User: I have a starting nanobody and want to learn what improves it against its target, the bacterial transposase IS110-like N-terminal domain-containing protein.
Target sequence: MNFGPVAGIDVSKSFSDMCILSPDNQIFAQTKIYHDSTSMKHAEALLKKAADAFGSRPAVVMEATSHYHLSLFQFFSDCGYDVLVVNPLQSSSMKDFSI
Starting nanobody: QVQLVESGGGLVQAGDSLRLSCAASGRTSSLIAVAWFRQAPGKEREFVAAILLKVGNTYYADSVRGRFTISKDNAKNTVNLRMNSLKSEDTAIYYCAAALTFDLPKMGDTSEYDYWGQGTQVTVSS

This is the structural model for those sequences.
């Protein structure tokens, strides 16, 4: 398997939905993130569980939604995850602007 | 806070069909998954089926695959279990359970479910 697990985060105003996919695209875990430190730590615990199960850290992919994604971006980036931010109205990557 | 109420249980004959419903009330927007468990007398509570409420993926225990169907009804805010080709081995109290987190390796573990109904009896006579 050349691809690792992926965590997709559907960001909204009051909460976000996180879905972790296995390398073979099966739903491994799902939870809501309420944008507070307790729920973000819970989400990271699921990411660690996926990393243990599949042998590599999930890449984190989220949509830019005004400013609601910024705390999530900062939190997972500070934890050391590769975080890709996609603008739902434009095809762009927020994570790797050097290209 | 979420409350779950099961309905639709009863006494049926082997080969019959039965439909269970799980009505959810309260802060149901927090729920990620709903599952059915069952417990026969003297046995452990065992996983039957689960559904992910947003994406609609379904999962079944091997003992019921092909006979039971879990589904959701968004208009009624219910999750239903259609049980076809019932066998005496299906006799149990059926519990609806709901989770704030779905974890695939542990979806059959009762500890992964945050809310539980009181159960509804299904009895299958031969």
């Amino acid at each position: 398997m050349n691809f690792g697990p992926v965590a997709g985060i559907d960001v909204s105003k009051s909460f976000s939905d996180m879905c972790i996919l296995s390398p073979d695209n099966q739903i491994f875990a799902q939870t809501k993130i309420y944008h507070d430190s307790t729920s973000m730590k819970h989400a990271e615990a699921l990411l660690k569980k996926a990393a243990d199960a599949f042998g590599s850290r999930p890449a984190v992919v989220m949509e830019a939604t005004s400013h609601y994604h910024l705390s999530l971006f900062q939190f997972f980036s500070d934890c050391g995850y590769d975080v890709l931010v996609v603008n739902p109205l434009q095809s762009s990557s927020m994570k790797d602007f050097s290209i | 806070q979420v409350q779950l109420v099961e309905s639709g249980g009863g006494l049926v004959q082997a080969g019959d069909s039965l439909r269970l419903s799980c009505a959810a009330s309260g802060r149901t927007s927090s729920l990620i998954a709903v599952a059915w468990f069952r417990q026969a007398p003297g046995k452990e509570r065992e996983f039957v089926a689960a559904i992910l409420l947003k994406v609609g993926n379904t999962y079944y225990a091997d003992s019921v695959r092909g006979r039971f169907t879990i589904s959701k009804d968004n208009a009624k805010n219910t999750v239903n279990l259609r049980m076809n080709s019932l066998k005496s081995e299906d006799t149990a109290i059926y519990y609806c359970a709901a989770a704030l987190t779905f974890d695939l390796p542990k979806m059959g573990d009762t500890s992964e479910y945050d809310y539980w109904g009181q159960g509804t009896q299904v009895t299958v006579s031969s």
How does it sit?

Model: Residues are numbered sequentially along each chain. Every verdict on binding here is a prediction resting on a modelled interface, and nothing has been measured. In the model, the nanobody lies along target strand residues Phe28 to Lys32, reaching helix residues His42, Leu46 and Lys49. In CDR1, Ile32 packs on target Gln30, Thr31 and Lys32. In CDR2, Lys54 forms a salt bridge with target Asp10 and Asp17, while Leu52 and Val55 pack on target Ile27. CDR3 does the most: Thr101 hydrogen-bonds to target Thr31 and His42, Phe102 covers Ile27, Asp103 pairs with Lys49, and Leu104 and Pro105 pack on Phe28. The backbones of Phe102 and Leu104 also hydrogen-bond to those of target Gln30 and Phe28.

User: Trial 1 is Ser30Thr. What does Ser30 do, and what happens?

Model: Ser30 is in CDR1, at the edge of the interface, lightly touching target Lys32 and Tyr34. Computed binding is essentially unchanged, so the running best stays as it was. Thr30 makes the same light contacts. Both side chains are small and carry a hydroxyl, which probably explains the tie.

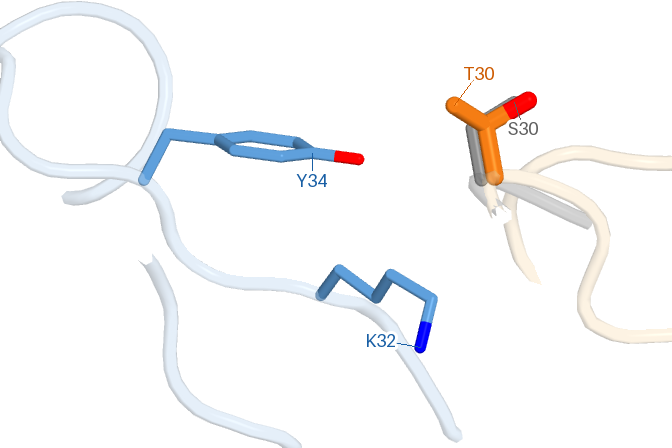
Ser30Thr in close-up, with the old side chain gray, the new one orange and target residues Lys32 and Tyr34 blue. The close-ups each come from a single predicted structure, whose polar contacts are dashed; the description keeps to bonds found in a majority of the models.

User: Trial 2 is Lys54Ile. What is at stake there?

Model: Lys54, in CDR2, holds the salt bridge with target Asp10 and Asp17. The edit is predicted to destabilize the complex severely, and it is not kept. The model gives no reliable placement for the variant, so new contacts can't be read. The likely reason is charge: isoleucine is neutral and can't pair with two acidic residues.

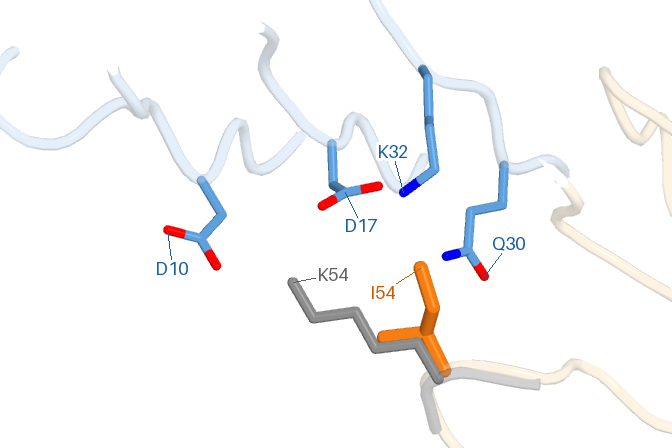
Lys54Ile laid onto the earlier design's pose, near target Asp10, Asp17, Gln30 and Lys32.

User: Trial 3 is Phe102Thr. What does the Phe contribute?

Model: Phe102 sits in CDR3, its ring packed on target Ile27 and its backbone hydrogen-bonded to that of Gln30. With Thr102, the nanobody is expected to be a much weaker binder, so the running best stands. No trustworthy pose emerges for the variant. Threonine is smaller and lacks the ring, so lost hydrophobic cover over Ile27 is a reasonable inference.

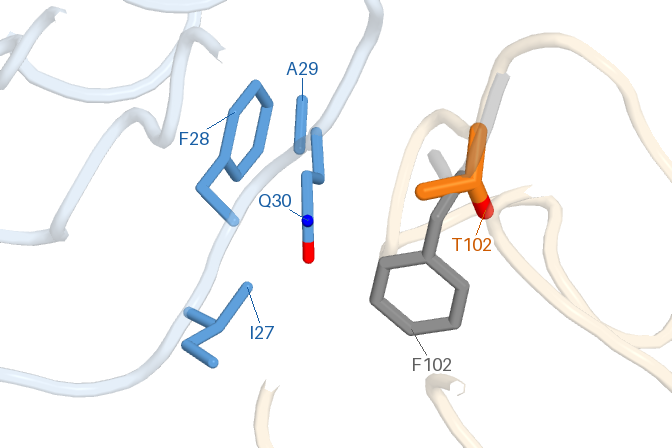
Phe102Thr laid onto the earlier design's pose, near target Ile27, Phe28, Ala29 and Gln30.

User: Trial 4 returns to position 54 with Lys54Arg, which keeps the positive charge. How does it compare?

Model: The residue being replaced is again the lysine bridging target Asp10 and Asp17. Arg54 is strongly disfavored by the calculation, and the edit is dropped. The variant's position is too uncertain to list contacts. Since the charge is preserved, charge alone can't be the whole requirement. Arginine's larger, differently shaped head group may fit this spot poorly, though the contacts don't show that.

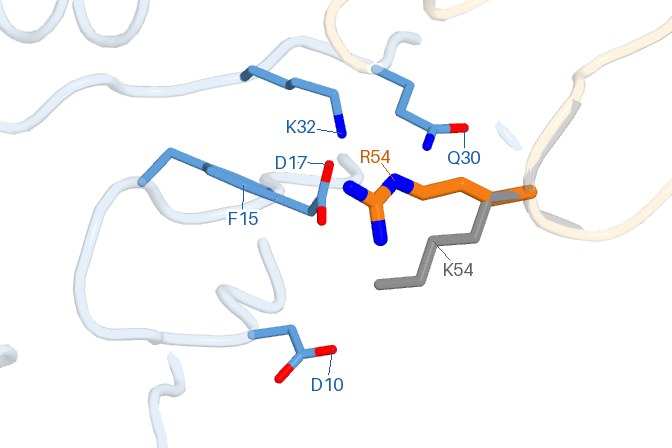
Lys54Arg laid onto the earlier design's pose, near target Asp10, Phe15, Asp17, Gln30 and Lys32.

User: Trial 5 is Phe102His, one ring for another. Does that serve?

Model: The ring at 102 has to cover target Ile27 while the backbone bonds to Gln30. Computed binding goes down sharply with His102, and the running best is unchanged. The model is unsure where the altered nanobody sits. Histidine is aromatic but more polar than phenylalanine, so it is probably a poorer partner for a greasy isoleucine.

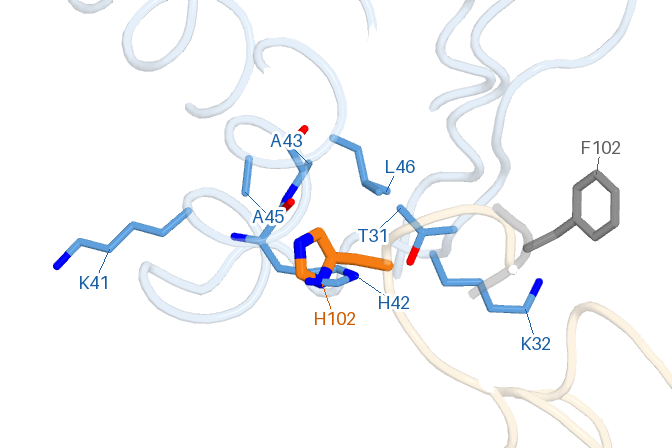
Phe102His laid onto the earlier design's pose, near target Thr31, Lys32, Lys41, His42, Ala43, Ala45 and Leu46.

User: Trial 6 combines Lys54Ser, Leu100Phe and Phe102Tyr. What do those three residues touch?

Model: Lys54 bridges Asp10 and Asp17, Phe102 covers Ile27, and Leu100, in CDR3, only grazes target Thr31 and Lys32. Together the edits are predicted to destabilize the complex by a wide margin, and none is carried forward. The predicted pose is not dependable. Serine can't supply lysine's charge, which may account for part of the loss, but the trial doesn't separate the three edits.

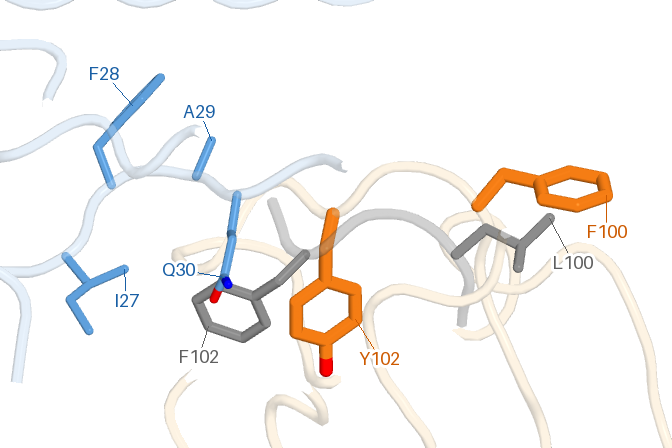
Phe102Tyr and Leu100Phe in close-up, with target Ile27, Phe28, Ala29 and Gln30.

User: Trial 7 is Lys54Met, Tyr59Arg and Thr101Asp. What is being replaced?

Model: Lys54 is the salt-bridging residue. Tyr59, also in CDR2, has a slight contact with target Ile27. Thr101, in CDR3, hydrogen-bonds to target Thr31 and His42 and packs on both, as well as on Leu46. The triple variant is expected to be a far weaker binder, so the running best remains. Its contacts can't be read with confidence. Methionine removes the charge that faces the two aspartates, a plausible contributor, but blame can't be divided among the edits.

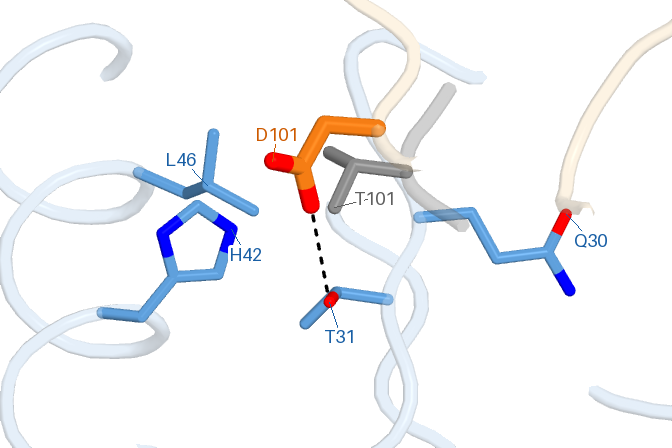
Thr101Asp in close-up, with target Gln30, Thr31, His42 and Leu46.

User: Trial 8 is Lys54His on its own. How does it do?

Model: The same salt bridge to Asp10 and Asp17 is in play. His54 is heavily disfavored by the calculation, and the lysine stays. Once more the model can't place the variant securely. Histidine is shorter than lysine and often uncharged at neutral pH, so it is probably a weaker partner for the acidic pair.

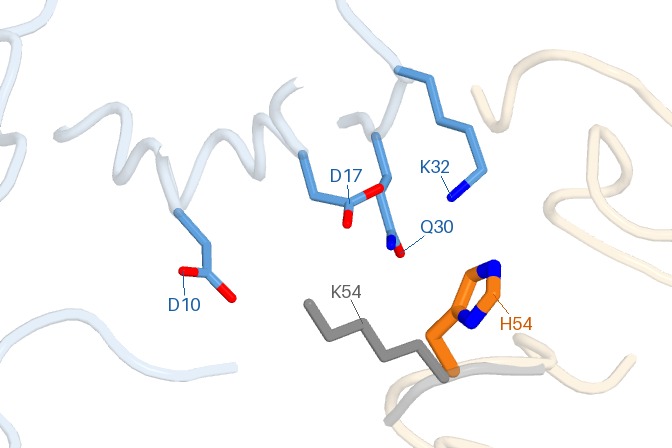
Lys54His in close-up, with target Asp10, Asp17, Gln30 and Lys32.

User: Trial 9 is Ser30Gly, Ile32Leu and Thr101Ile. What do the old residues do?

Model: Ser30 lightly touches Lys32 and Tyr34, Ile32 packs on Gln30, Thr31 and Lys32, and Thr101 holds its hydrogen bonds to Thr31 and His42. Computed binding falls steeply, and the edits are not adopted. The variant's pose is unreliable. Isoleucine at 101 has no hydroxyl to hydrogen-bond with, which may matter, but the three changes came together and can't be told apart.

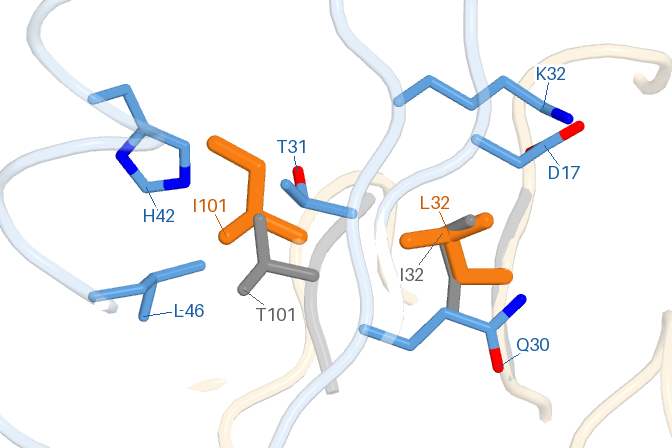
Thr101Ile and Ile32Leu laid onto the earlier design's pose, near target Asp17, Gln30, Thr31, Lys32, His42 and Leu46.

User: Trial 10 is Ile32Pro alone. What follows?

Model: Ile32 is CDR1's main contact, lying against target Gln30, Thr31 and Lys32. The proline variant is predicted to destabilize the complex greatly, leaving the running best in place. No firm contacts can be assigned to it. Proline is smaller and constrains the backbone, so it may disturb the loop as well as the packing.

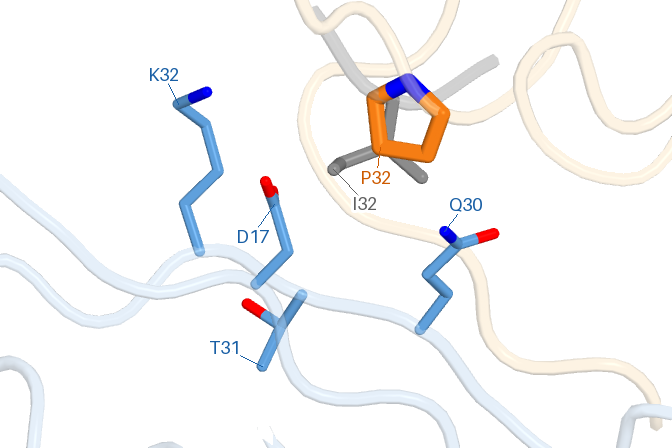
Ile32Pro in close-up, with target Asp17, Gln30, Thr31 and Lys32.

User: Trial 11 is Tyr59Asn. Does a residue with so little contact matter?

Model: Tyr59 has only a marginal contact with target Ile27. Even so, the Asn59 variant is expected to be a much weaker binder, and it is set aside. Its pose is not resolved well enough to compare. So slight a contact doesn't explain so large a drop. Tyrosine may also support the CDR2 loop from within the nanobody, but that is a guess.

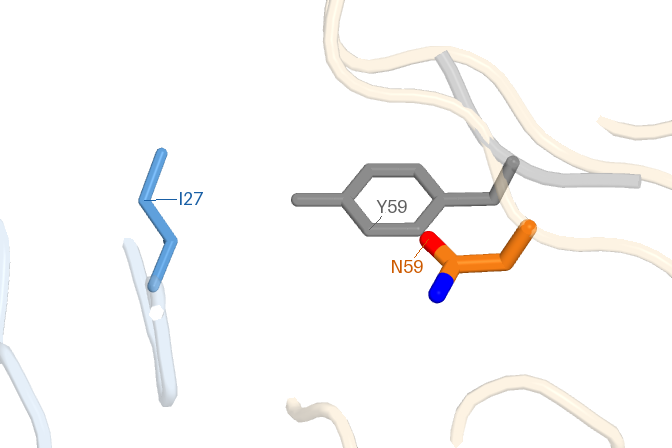
Tyr59Asn in close-up, with target Ile27.

User: Trial 12 is Ser30Thr, Asp103Tyr and Pro105Trp. What changes hands?

Model: Ser30 has its light touches on Lys32 and Tyr34, Asp103 packs on and salt-bridges target Lys49, and Pro105 packs on Phe28. The triple variant is favored by the calculation, a plain gain, and becomes the running best with all three edits. Thr30 touches what Ser30 did. Tyr103 gives up the salt bridge but packs on both Phe28 and Lys49, and Trp105 reaches Ala53 besides Phe28. Added aromatic packing is the likely reason, though this trial can't split credit between 103 and 105.

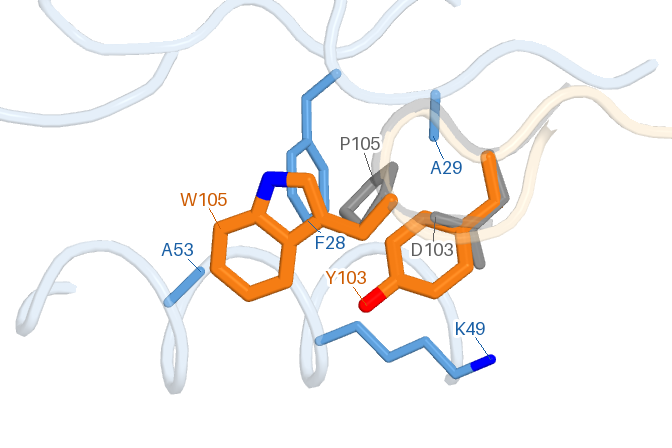
Asp103Tyr and Pro105Trp in close-up, with target Phe28, Ala29, Lys49 and Ala53.

User: Trial 13, on that new background, is Ser29Met, Ile32Val and Phe102His. What are the old contacts?

Model: Ser29 grazes target Lys32, Ile32 packs on Gln30, Thr31 and Lys32, and Phe102 now covers Ala29 as well as Ile27. The calculation strongly disfavors the combination, so the running best holds. The new arrangement can't be modelled with confidence. His102 also did badly alone in the starting design, which makes its polarity a suspect here, but the other two edits can't be cleared.

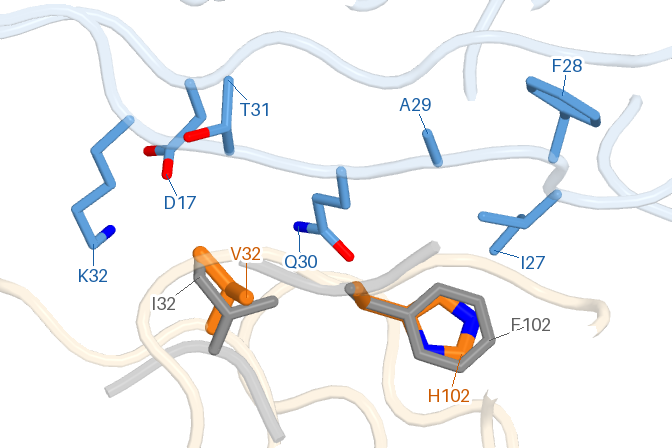
Phe102His and Ile32Val in close-up, with target Asp17, Ile27, Phe28, Ala29, Gln30, Thr31 and Lys32.

User: Trial 14 is Thr30Ile, Asn57Lys and Tyr59Phe. What do those positions hold?

Model: Thr30 lightly meets Lys32 and Tyr34, Asn57 in CDR2 packs on target Ile27, and Tyr59 just reaches Ile27. Computed binding goes down by a large amount, and the edits are discarded. Here the contacts are readable: Ile30 and Lys57 keep their predecessors' contacts, Phe59 has no lasting one, and Val55 lets go of Ile27, while Lys54 now packs on Asp17. Weaker cover over Ile27 may contribute, but the edits can't be separated.

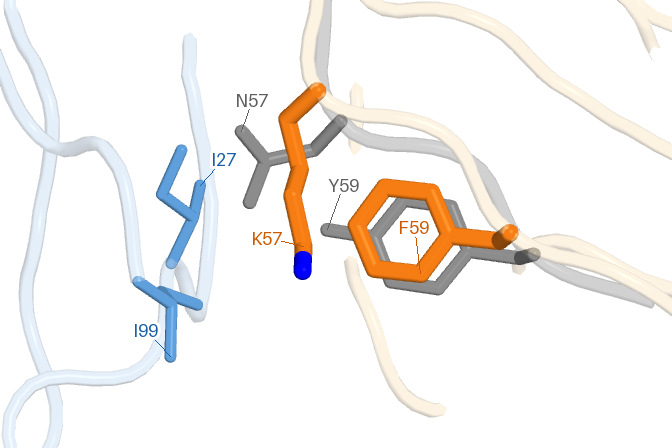
Asn57Lys and Tyr59Phe in close-up, with target Ile27 and Ile99.

User: Trial 15 is Trp105Pro, which restores the original residue at 105 and leaves Thr30 and Tyr103 in place. Which is preferred?

Model: Trp105 packs on target Phe28 and Ala53. With Pro105, the nanobody is expected to be a much stronger binder, and this becomes the running best. Proline keeps the Phe28 contact and loses Ala53, so the contacts alone don't explain the gain. Perhaps the bulky tryptophan costs more than its extra contact returns.

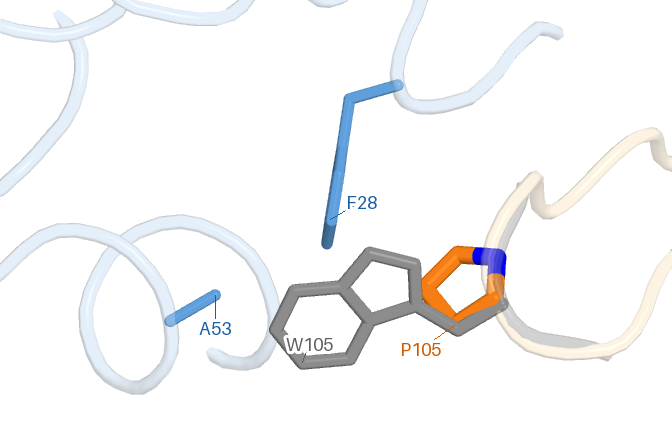
Trp105Pro in close-up, with target Phe28 and Ala53.

User: Trial 16 is Ile32Val, Tyr59Lys and Phe102Leu. What is there to lose or gain?

Model: Ile32 packs on Gln30, Thr31 and Lys32, Tyr59 brushes Ile27, and Phe102 covers Ile27 and Ala29 while its backbone bonds to Gln30. The edits are predicted to destabilize the complex markedly, and they are not carried forward. Val32 no longer packs on Gln30, Lys59 has no stable contact, and Leu102 keeps the backbone bond but not the packing. A new backbone hydrogen bond from Ser29 to Lys32 and packing of Leu104 on Ile27 don't make up for this. Lost hydrophobic contact is the likely cause, shared in unknown proportion.

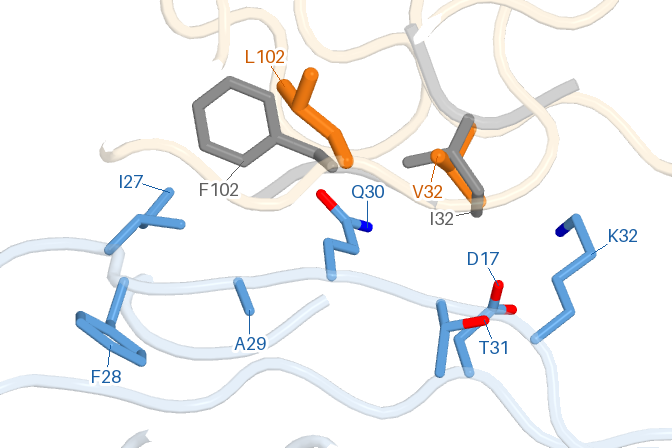
Ile32Val and Phe102Leu in close-up, with target Asp17, Ile27, Phe28, Ala29, Gln30, Thr31 and Lys32.

User: So which design comes out on top, and how does it differ from the start?

Model: The best is the running best from trial 15. It carries Ser30Thr and Asp103Tyr, with the original Pro105, and is expected to be a much stronger binder than the starting design.
Final nanobody: QVQLVESGGGLVQAGDSLRLSCAASGRTSTLIAVAWFRQAPGKEREFVAAILLKVGNTYYADSVRGRFTISKDNAKNTVNLRMNSLKSEDTAIYYCAAALTFYLPKMGDTSEYDYWGQGTQVTVSS

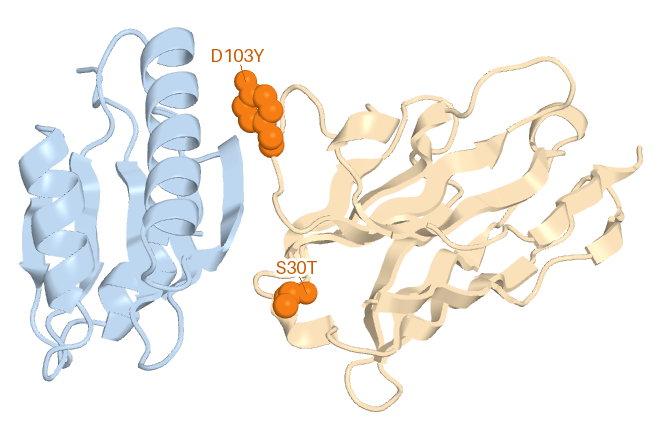
The whole final complex, target pale blue and nanobody pale orange, with the side chains that differ from the start as orange spheres.

User: What does this target want from a binder?

Model: The predictions favor a lysine at 54, facing target Asp10 and Asp17. Ile, Arg and His each fail there alone, so neither a neutral residue nor just any positive charge will do.

They favor phenylalanine at 102, over Ile27 and Ala29. Thr and His fail alone, and Tyr and Leu appear only in losing combinations. Leu102 kept the backbone bond to Gln30, so that bond isn't enough to rescue the combination it came in.

At 32, keep isoleucine against Gln30, Thr31 and Lys32. Proline fails alone, while the evidence against Leu and Val is mixed with other edits. Keep Tyr59 too: Asn fails alone, for reasons the contacts don't show. Thr101 looks valuable for its hydrogen bonds to Thr31 and His42, but it was only ever changed alongside other residues.

At 103, an aromatic tyrosine across Phe28 and Lys49 seems better than an aspartate paired with Lys49. That is an inference: the final design differs from the start only at 30 and 103, and Ser30Thr alone changed almost nothing. Beside Tyr103, a compact proline at 105 is favored over a bulky tryptophan, even though tryptophan touches more. Position 30 tolerates Ser or Thr.

In short, keep the lysine facing the acidic pair, keep hydrophobic cover on the strand, and don't assume that an extra contact means stronger predicted binding.